The target is a bacterial acylphosphatase: MKKELSAIVSGRVQGVGFRYFICRKARTLNVFGWVKNRPDGKVEALIAGEEVDLERMSFELRQGPSGSRVDECELVWKPYTQSFTSFKVMH

The starting nanobody, numbered sequentially like the target, is: QVQLVESGGGLVQAGGSLRLSCAASGSVSSDDIMGWYRQAPGKQRELVAAIGPGRFLAYADSVKGRFTISRDNAKNTVYLQMNSLKPGDTAVYYCNLQGAGSPDAPRYWGQGTQVTVSS

A model of the two together, with the target as the first chain:
Amino acid sequence: MKKELSAIVSGRVQGVGFRYFICRKARTLNVFGWVKNRPDGKVEALIAGEEVDLERMSFELRQGPSGSRVDECELVWKPYTQSFTSFKVMH
Amino acid sequence: QVQLVESGGGLVQAGGSLRLSCAASGSVSSDDIMGWYRQAPGKQRELVAAIGPGRFLAYADSVKGRFTISRDNAKNTVYLQMNSLKPGDTAVYYCNLQGAGSPDAPRYWGQGTQVTVSS
């Protein structure tokens, strides 16, 4: 079943390759959407795909890349309402 | 081996509140992710809320702002405070534990507790 996963991640998560780490994982898992840095220092993502693959993405969001520190990871699971054709790092 | 026992379900009028509890026993770690799923008749089981280490929190959009998950690590127990209940929240609620370390680690399920919200 397809779903959407909205994520907000806090900690030492900007300037540490977090967005590109998530983009690589998303492409490996064939899930789509976007990830961006927020002005408040957090990372935000919206990810769409099969629920099982989004669960794997949620694990990756909690881990982050080497050099990051995830202090808080808040996820909201939503109905699948958007079709994305790619996964983009937003600037 | 992990065993999960839910409690706190029941019948409640719309607008009311319930608090579910799930006690975990056996080989449990504070690094495990625990949470609640629900299933209404004829529907697929869906995530309601989950809590894990490092202040990891997950909610279904339909319950965000109304339900709050919390955890007592000393008791290996998670709670789901359900406020402003609606008839659409009627379902069997299942406790879930996802083993630490990997999304492929074993999942454990409780037997379920019925929540019925009357209008």
């Amino acid at each position: 079943m397809k779903k959407e996963l909205s994520a907000i991640v806090s900690g030492r998560v900007q300037g540490v390759g977090f967005r590109y780490f998530i983009c690589r994982k998303a492409r490996t898992l064939n899930v789509f959407g976007w990830v961006k840095n927020r002005p408040d220092g957090k990372v935000e993502a919206l990810i769409a795909g099969e629920e099982v693959d989004l669960e794997r993405m949620s694990f990756e969001l909690r881990q982050g890349p080497s050099g990051s520190r995830v202090d808080e990871c808040e996820l909201v699971w939503k109905p699948y309402t958007q079709s994305f054709t790619s996964f983009k790092v937003m600037h | 081996q992990v065993q999960l026992v839910e409690s706190g379900g029941g019948l409640v009028q719309a607008g009311g509140s319930l608090r579910l509890s799930c006690a975990a026993s056996g080989s449990v770690s504070s690094d495990d992710i625990m949470g609640w799923y629900r299933q209404a008749p004829g529907k697929q089981r869906e995530l309601v809320a989950a809590i894990g280490p490092g202040r990891f929190l997950a909610y279904a959009d339909s319950v965000k702002g109304r339900f709050t998950i919390s955890r007592d690590n000393a008791k290996n127990t998670v709670y789901l405070q359900m406020n402003s209940l609606k008839p659409g929240d009627t379902a069997v609620y299942y406790c879930n534990l996802q083993g630490a370390g990997s999304p492929d680690a074993p999942r454990y399920w409780g037997q379920g507790t019925q929540v019925t919200v009357s209008s």

All structures and binding effects described here are computed predictions, and none has been measured.

The first candidate is A58F in CDR2. The starting binder cannot be placed reliably on the target, so Ala58 has no known partner. The variant is predicted to be less able to bind. Its position is just as uncertain, leaving no contacts to explain the loss.

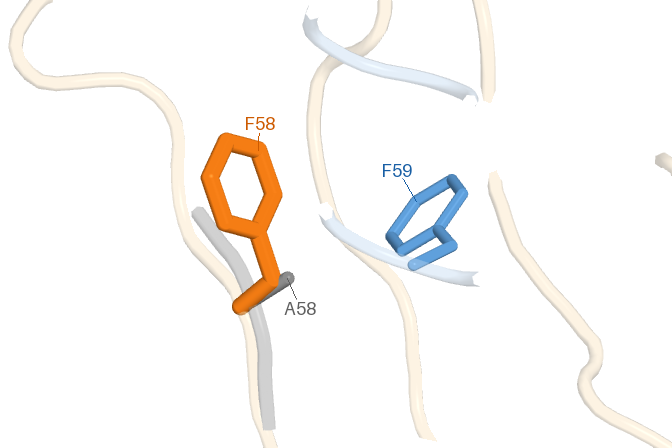
A58F near target Phe59, with the parent overlaid on the new pose, the old side chain gray, the new one orange and the target blue. In every panel, a dashed line is a polar contact in that particular model; the text follows the consensus of the predictions, so the two can differ.

F56A trims an aromatic CDR2 residue, also without assignable contacts, to a methyl group. Following this mutation, the binder is expected to bind more weakly. It remains unplaced, though losing hydrophobic surface is a plausible cost.

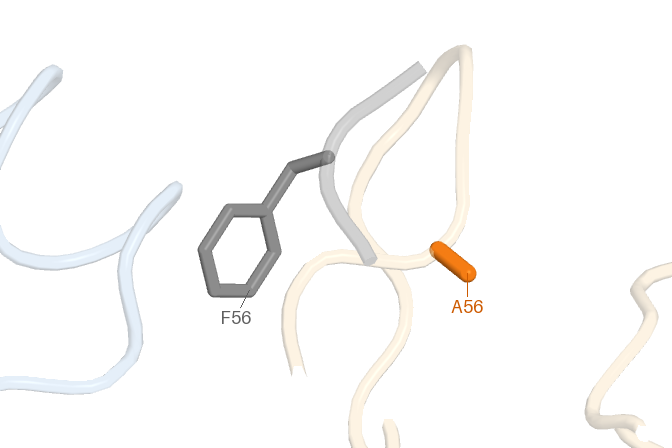
F56A, with the parent overlaid on the new pose and no target residue near enough to draw.

S102Y puts a large ring in CDR3, where Ser102 has no established partner. The predicted bottom line is probably poorer binding. No dependable pose emerges to suggest why.

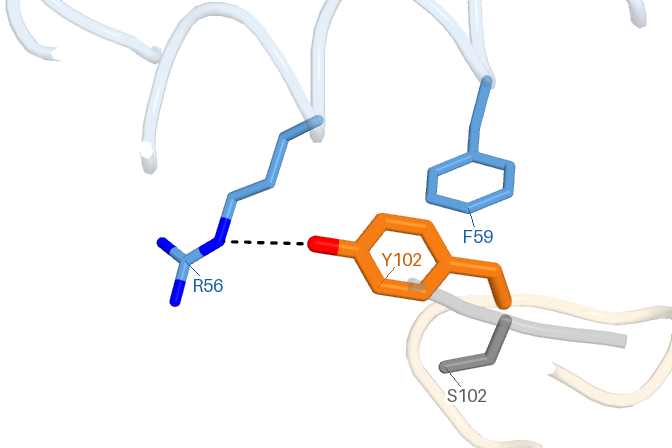
S102Y with target Arg56 and Phe59.

The next candidate combines G54S, F56Y and Y59A around CDR2 with G101A in CDR3, all at positions without known contacts. Bearing these substitutions, the binder is predicted to bind less strongly. The complex is still unresolved, and the four effects cannot be separated.

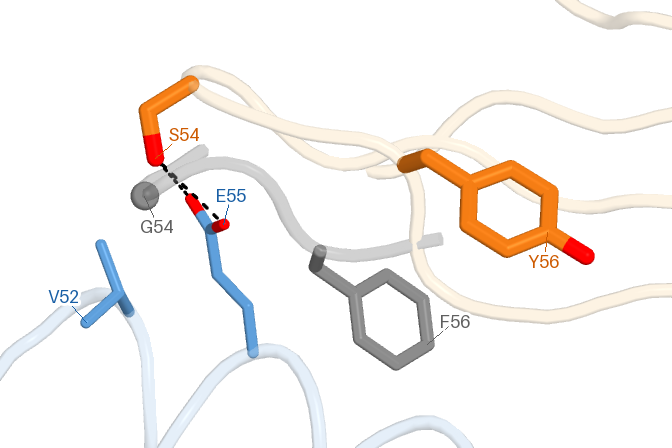
F56Y and G54S with target Val52 and Glu55, the parent overlaid on the new pose.

F56M exchanges the still unplaced Phe56 ring for a flexible hydrophobic chain. The model suggests this leaves the binder less able to bind, again without a trustworthy pose. Since alanine and methionine both fall short, the ring itself may matter.

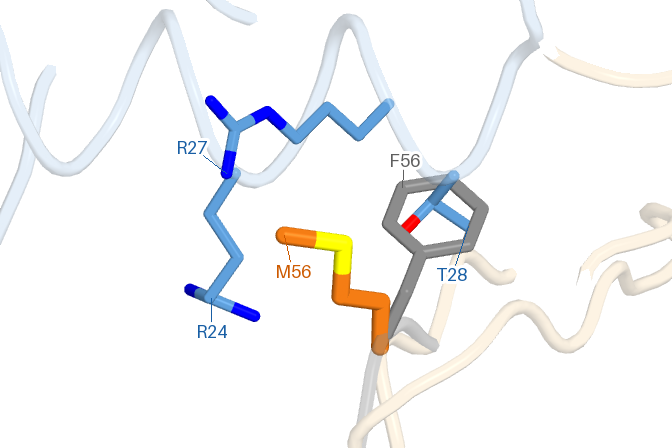
F56M with target Arg24, Arg27 and Thr28, the parent overlaid on the new pose.

L57F changes the neighboring CDR2 residue, which likewise has no defined partner. Following L57F, predicted binding is far stronger, and this becomes the parent. There is now a credible pose, in which the backbone of Phe57 hydrogen bonds to the backbones of target Cys73 and Leu75, as paired β-strands do. Leucine could make those bonds too, so they do not explain the preference; perhaps the ring favors a conformation suited to pairing.

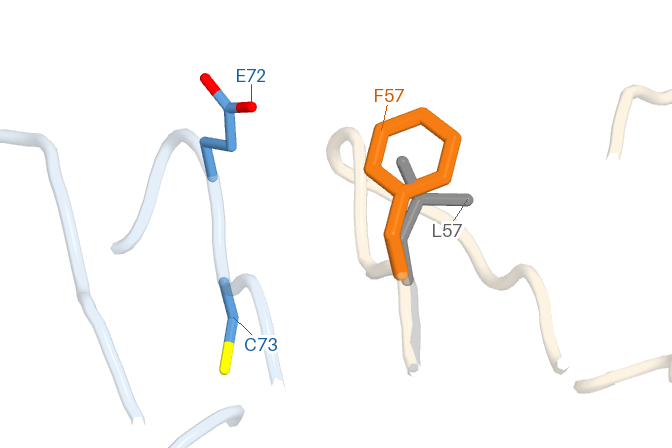
L57F with target Glu72 and Cys73.

Next come D31N and I33T in CDR1, with Q98R and R107K in CDR3. In the parent, Asp31 and Gln98 make no consistent contact, Ile33 grazes target Arg62, and Arg107 forms a salt bridge with target Glu55. The computed verdict is improved binding, and all four are carried forward. Thr33 hydrogen bonds to Arg62, while Arg98 takes over the bridge to Glu55. Lys107 only brushes that glutamate, and Asn31 stays clear of the target. A hydroxyl plausibly suits Arg62 better than a hydrocarbon does, but no single mutation can be credited.

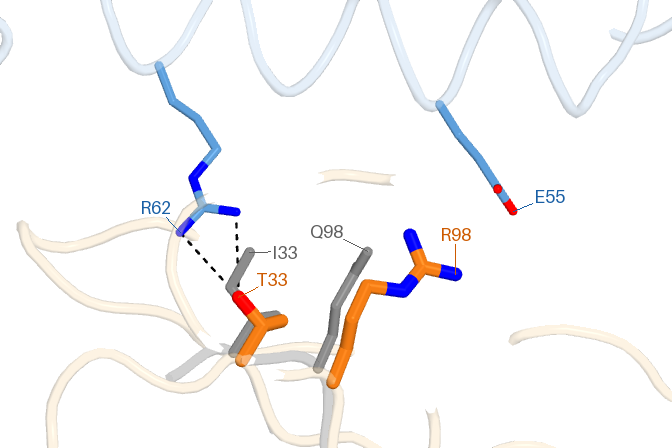
I33T and Q98R with target Glu55 and Arg62.

G54P replaces a CDR2 glycine that lightly touches target Asp71, Glu72 and Cys73. With this substitution, the binder is predicted to bind more strongly, making it the new parent. Pro54 rests against Asp71, and the backbone of binder Pro53 gains a hydrogen bond to target Arg62. Replacing glycine may help by restricting a flexible loop.

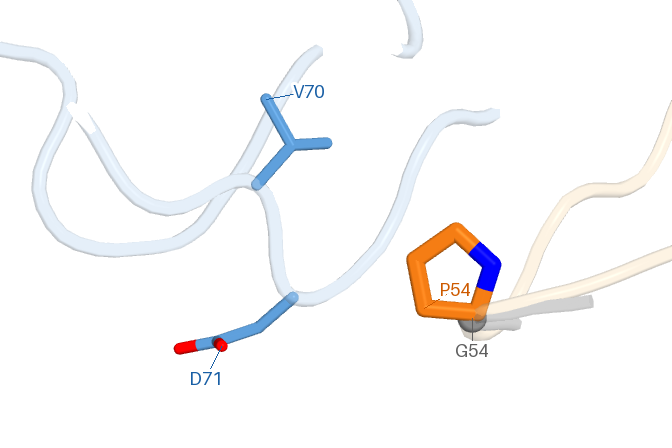
G54P with target Val70 and Asp71.

R98D reverses the charge of Arg98, which in this parent only skims target Glu55, the salt bridge now coming from binder Lys107. The variant is predicted to be far less able to bind. It no longer has a reliable pose. So marginal a contact seems little to lose, and the likelier cause is repulsion between the new carboxylate and Glu55.

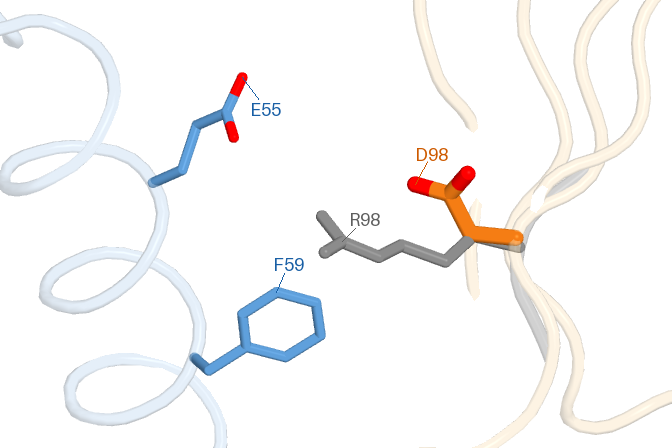
R98D with target Glu55 and Phe59, the variant overlaid on the parent's pose.

T33D, P53T, A58L and P103W span all three CDRs. Thr33 and the Pro53 backbone hydrogen bond to target Arg62, Ala58 lies against target Leu75, and Pro103 sits on target Arg56 and Phe59. Following these mutations, modelled binding is much weaker. Locally they look attractive: Asp33 forms a salt bridge with Arg62, Thr53 keeps the backbone bond, and Leu58 extends to target Val76 and Trp77, as Trp103 does to target Val52. However, binder Pro54 loses Asp71, and binder Asp104 loses its salt bridge to Arg56. The added bulk or the missing prolines may disturb the fit.

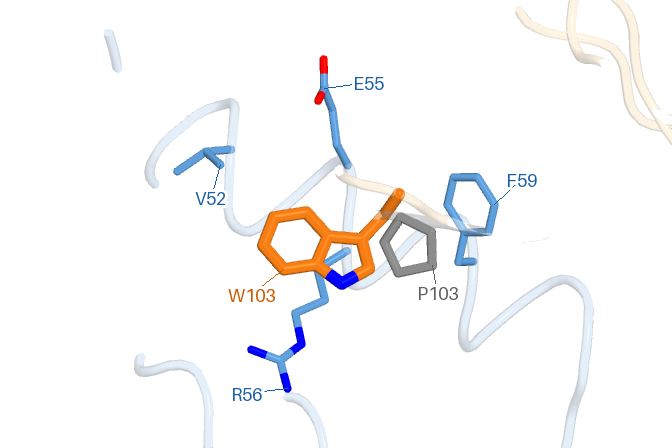
P103W with target Val52, Glu55, Arg56 and Phe59.

Another candidate joins P54G and F57I with G101P and D104L. On the target strand, Pro54 meets Asp71 and Phe57 pairs with Cys73 and Leu75; on the target helix, Gly101 grazes Phe59 and Asp104 bridges to Arg56. The prediction comes down to much poorer binding. Ile57 keeps the backbone pairing and Pro101 settles against Phe59, but Gly54 makes only glancing contact and Leu104 none that lasts. Both hydrogen bonds to target Arg62 disappear, as does the bridge from binder Lys107 to Glu55. Losing so many polar anchors could explain the drop, though the blame cannot be divided.

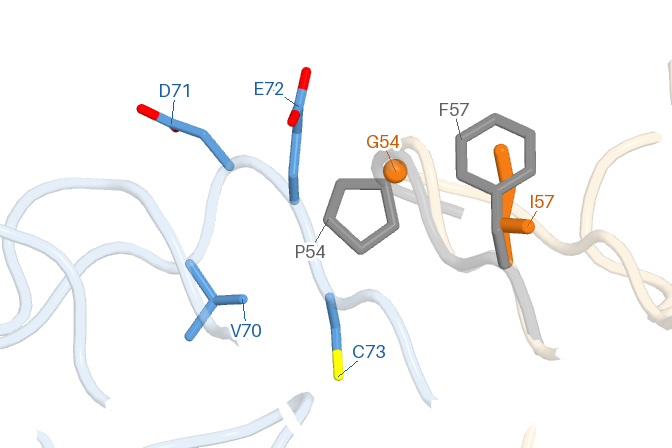
F57I and P54G with target Val70, Asp71, Glu72 and Cys73.

P54K puts a long, positive side chain where proline rests on target Asp71. Bearing it, the binder is expected to bind with about unchanged strength, and the parent keeps Pro54. Lys54 brushes target Val70 through Cys73 without forming a salt bridge, and binder Pro53 loses its bond to Arg62. Neither that bond nor the proline ring seems essential, which fits the idea that removing glycine is what helps.

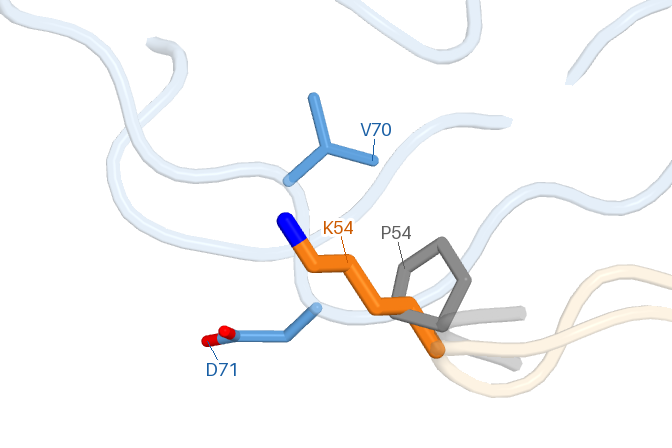
P54K with target Val70 and Asp71.

R55Y in CDR2 comes with R98I, G101L and S102N in CDR3. Binder Arg55 lies along target Glu72, forms a salt bridge with it and bonds backbone to backbone with Cys73. Arg98 is marginally in touch with target Glu55, as are Gly101 and Ser102 with target Phe59. This variant is predicted to be much less able to bind. Tyr55 retains the packing and backbone bond but not the salt bridge. Ile98 has no stable contact, and Leu101 and Asn102 only skim the helix. The lost charge pair is a reasonable suspect, although it is not isolated here.

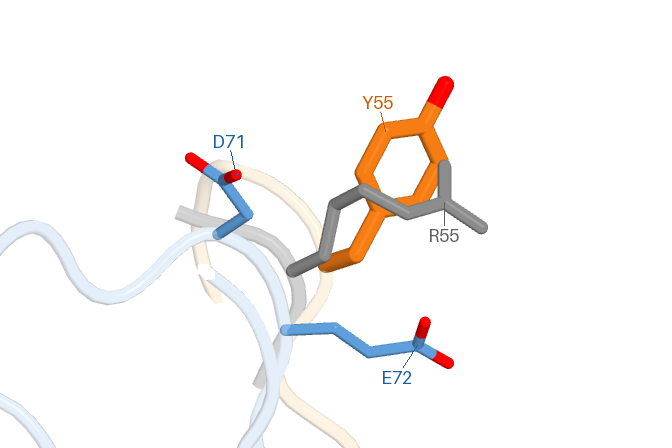
R55Y with target Asp71 and Glu72.

T33Q, R55H, Y59V and S102V follow. In the parent, Thr33 bonds to target Arg62, Arg55 bridges to target Glu72, the Tyr59 backbone pairs with target Leu75 and Trp77, and Ser102 grazes target Phe59. After these mutations, computed binding is far weaker. Gln33 and Val59 preserve the hydrogen bonds, Val59 adds packing against target Val76, and Val102 remains peripheral. His55 keeps its packing and backbone bond but gives up the salt bridge, and binder Pro54 slips off Asp71. Suspicion again falls on losing Arg55, though both candidates that replace it also change Ser102.

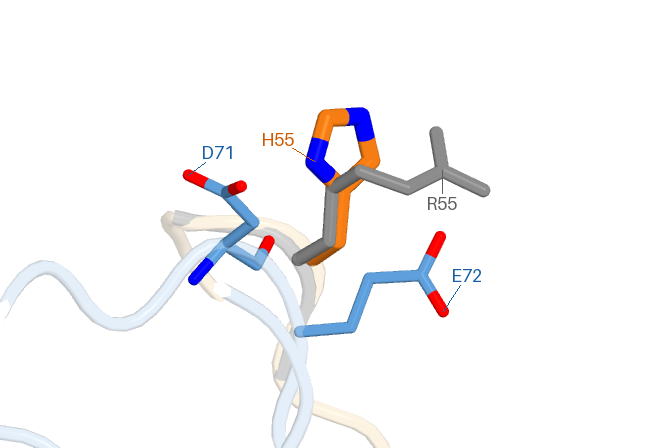
R55H with target Asp71 and Glu72.

G101N adds a polar side chain where glycine just reaches target Phe59. The predicted upshot is essentially unaffected binding, so the parent stands. Asn101 touches Phe59 just as lightly, suggesting room for a modest side chain but little to gain.

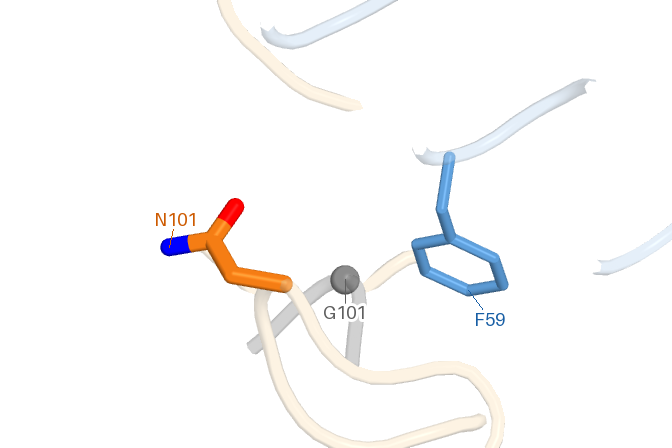
G101N with target Phe59.

R98I, on its own, removes the positive charge that skims target Glu55. With this substitution, the binder is expected to bind about as strongly, and the parent is retained. Ile98 makes no persistent contact. Arginine therefore seems dispensable, which supports repulsion as the trouble with aspartate and points to the other mutations in the earlier combination containing R98I.

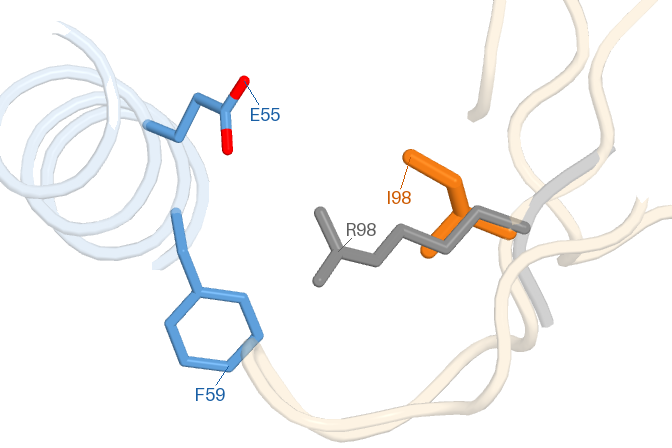
R98I with target Glu55 and Phe59.

The best design carries D31N, I33T, G54P, L57F, Q98R and R107K, has a confidently modelled interface and is predicted to bind far better than the start: QVQLVESGGGLVQAGGSLRLSCAASGSVSSNDTMGWYRQAPGKQRELVAAIGPPRFFAYADSVKGRFTISRDNAKNTVYLQMNSLKPGDTAVYYCNLRGAGSPDAPKYWGQGTQVTVSS

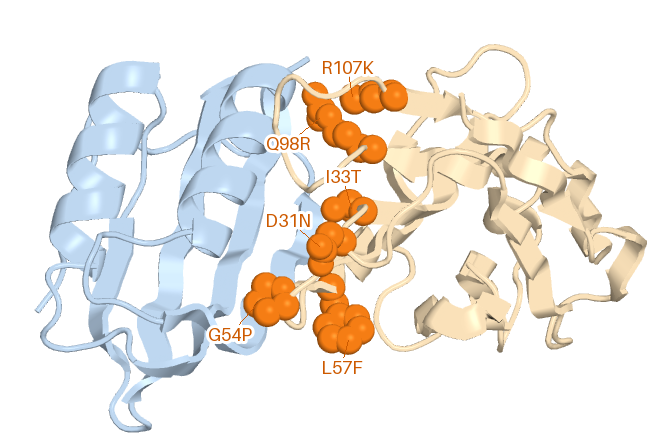
The final complex, with the target pale blue, the binder pale orange and side chains that differ from the start shown as orange spheres.

The predictions favor a binder that pairs with the target's strand at Cys73, Leu75 and Trp77, using the backbones of Arg55, Phe57, Tyr59 and framework Asp61. Phenylalanine at binder position 57 gives the clearest single gain, and proline or lysine serves at 54. Packing supports the pairing: binder Phe56 covers target Arg62, Cys73 and Leu75, the small Ala58 meets Leu75, and framework Leu47 and Lys64 meet Trp77 and Val76, respectively.

Around that strand, the models favor complementary polar groups, with binder Arg55 opposite target Glu72 and, along the target helix, Lys107 opposite Glu55, Asp104 opposite Arg56 and the Thr33 hydroxyl at Arg62. Binder Pro103 supplies compact packing against target Arg56 and Phe59. The evidence for these preferences comes from the modelled contacts and combined mutations, so it is less firm. Binder positions 98 and 101 tolerate some change, but the predictions argue against an acid at 98, against giving up the ring at 56, and against gaining bulk or extra contacts at the expense of the salt bridges to target Glu72, Glu55 and Arg56.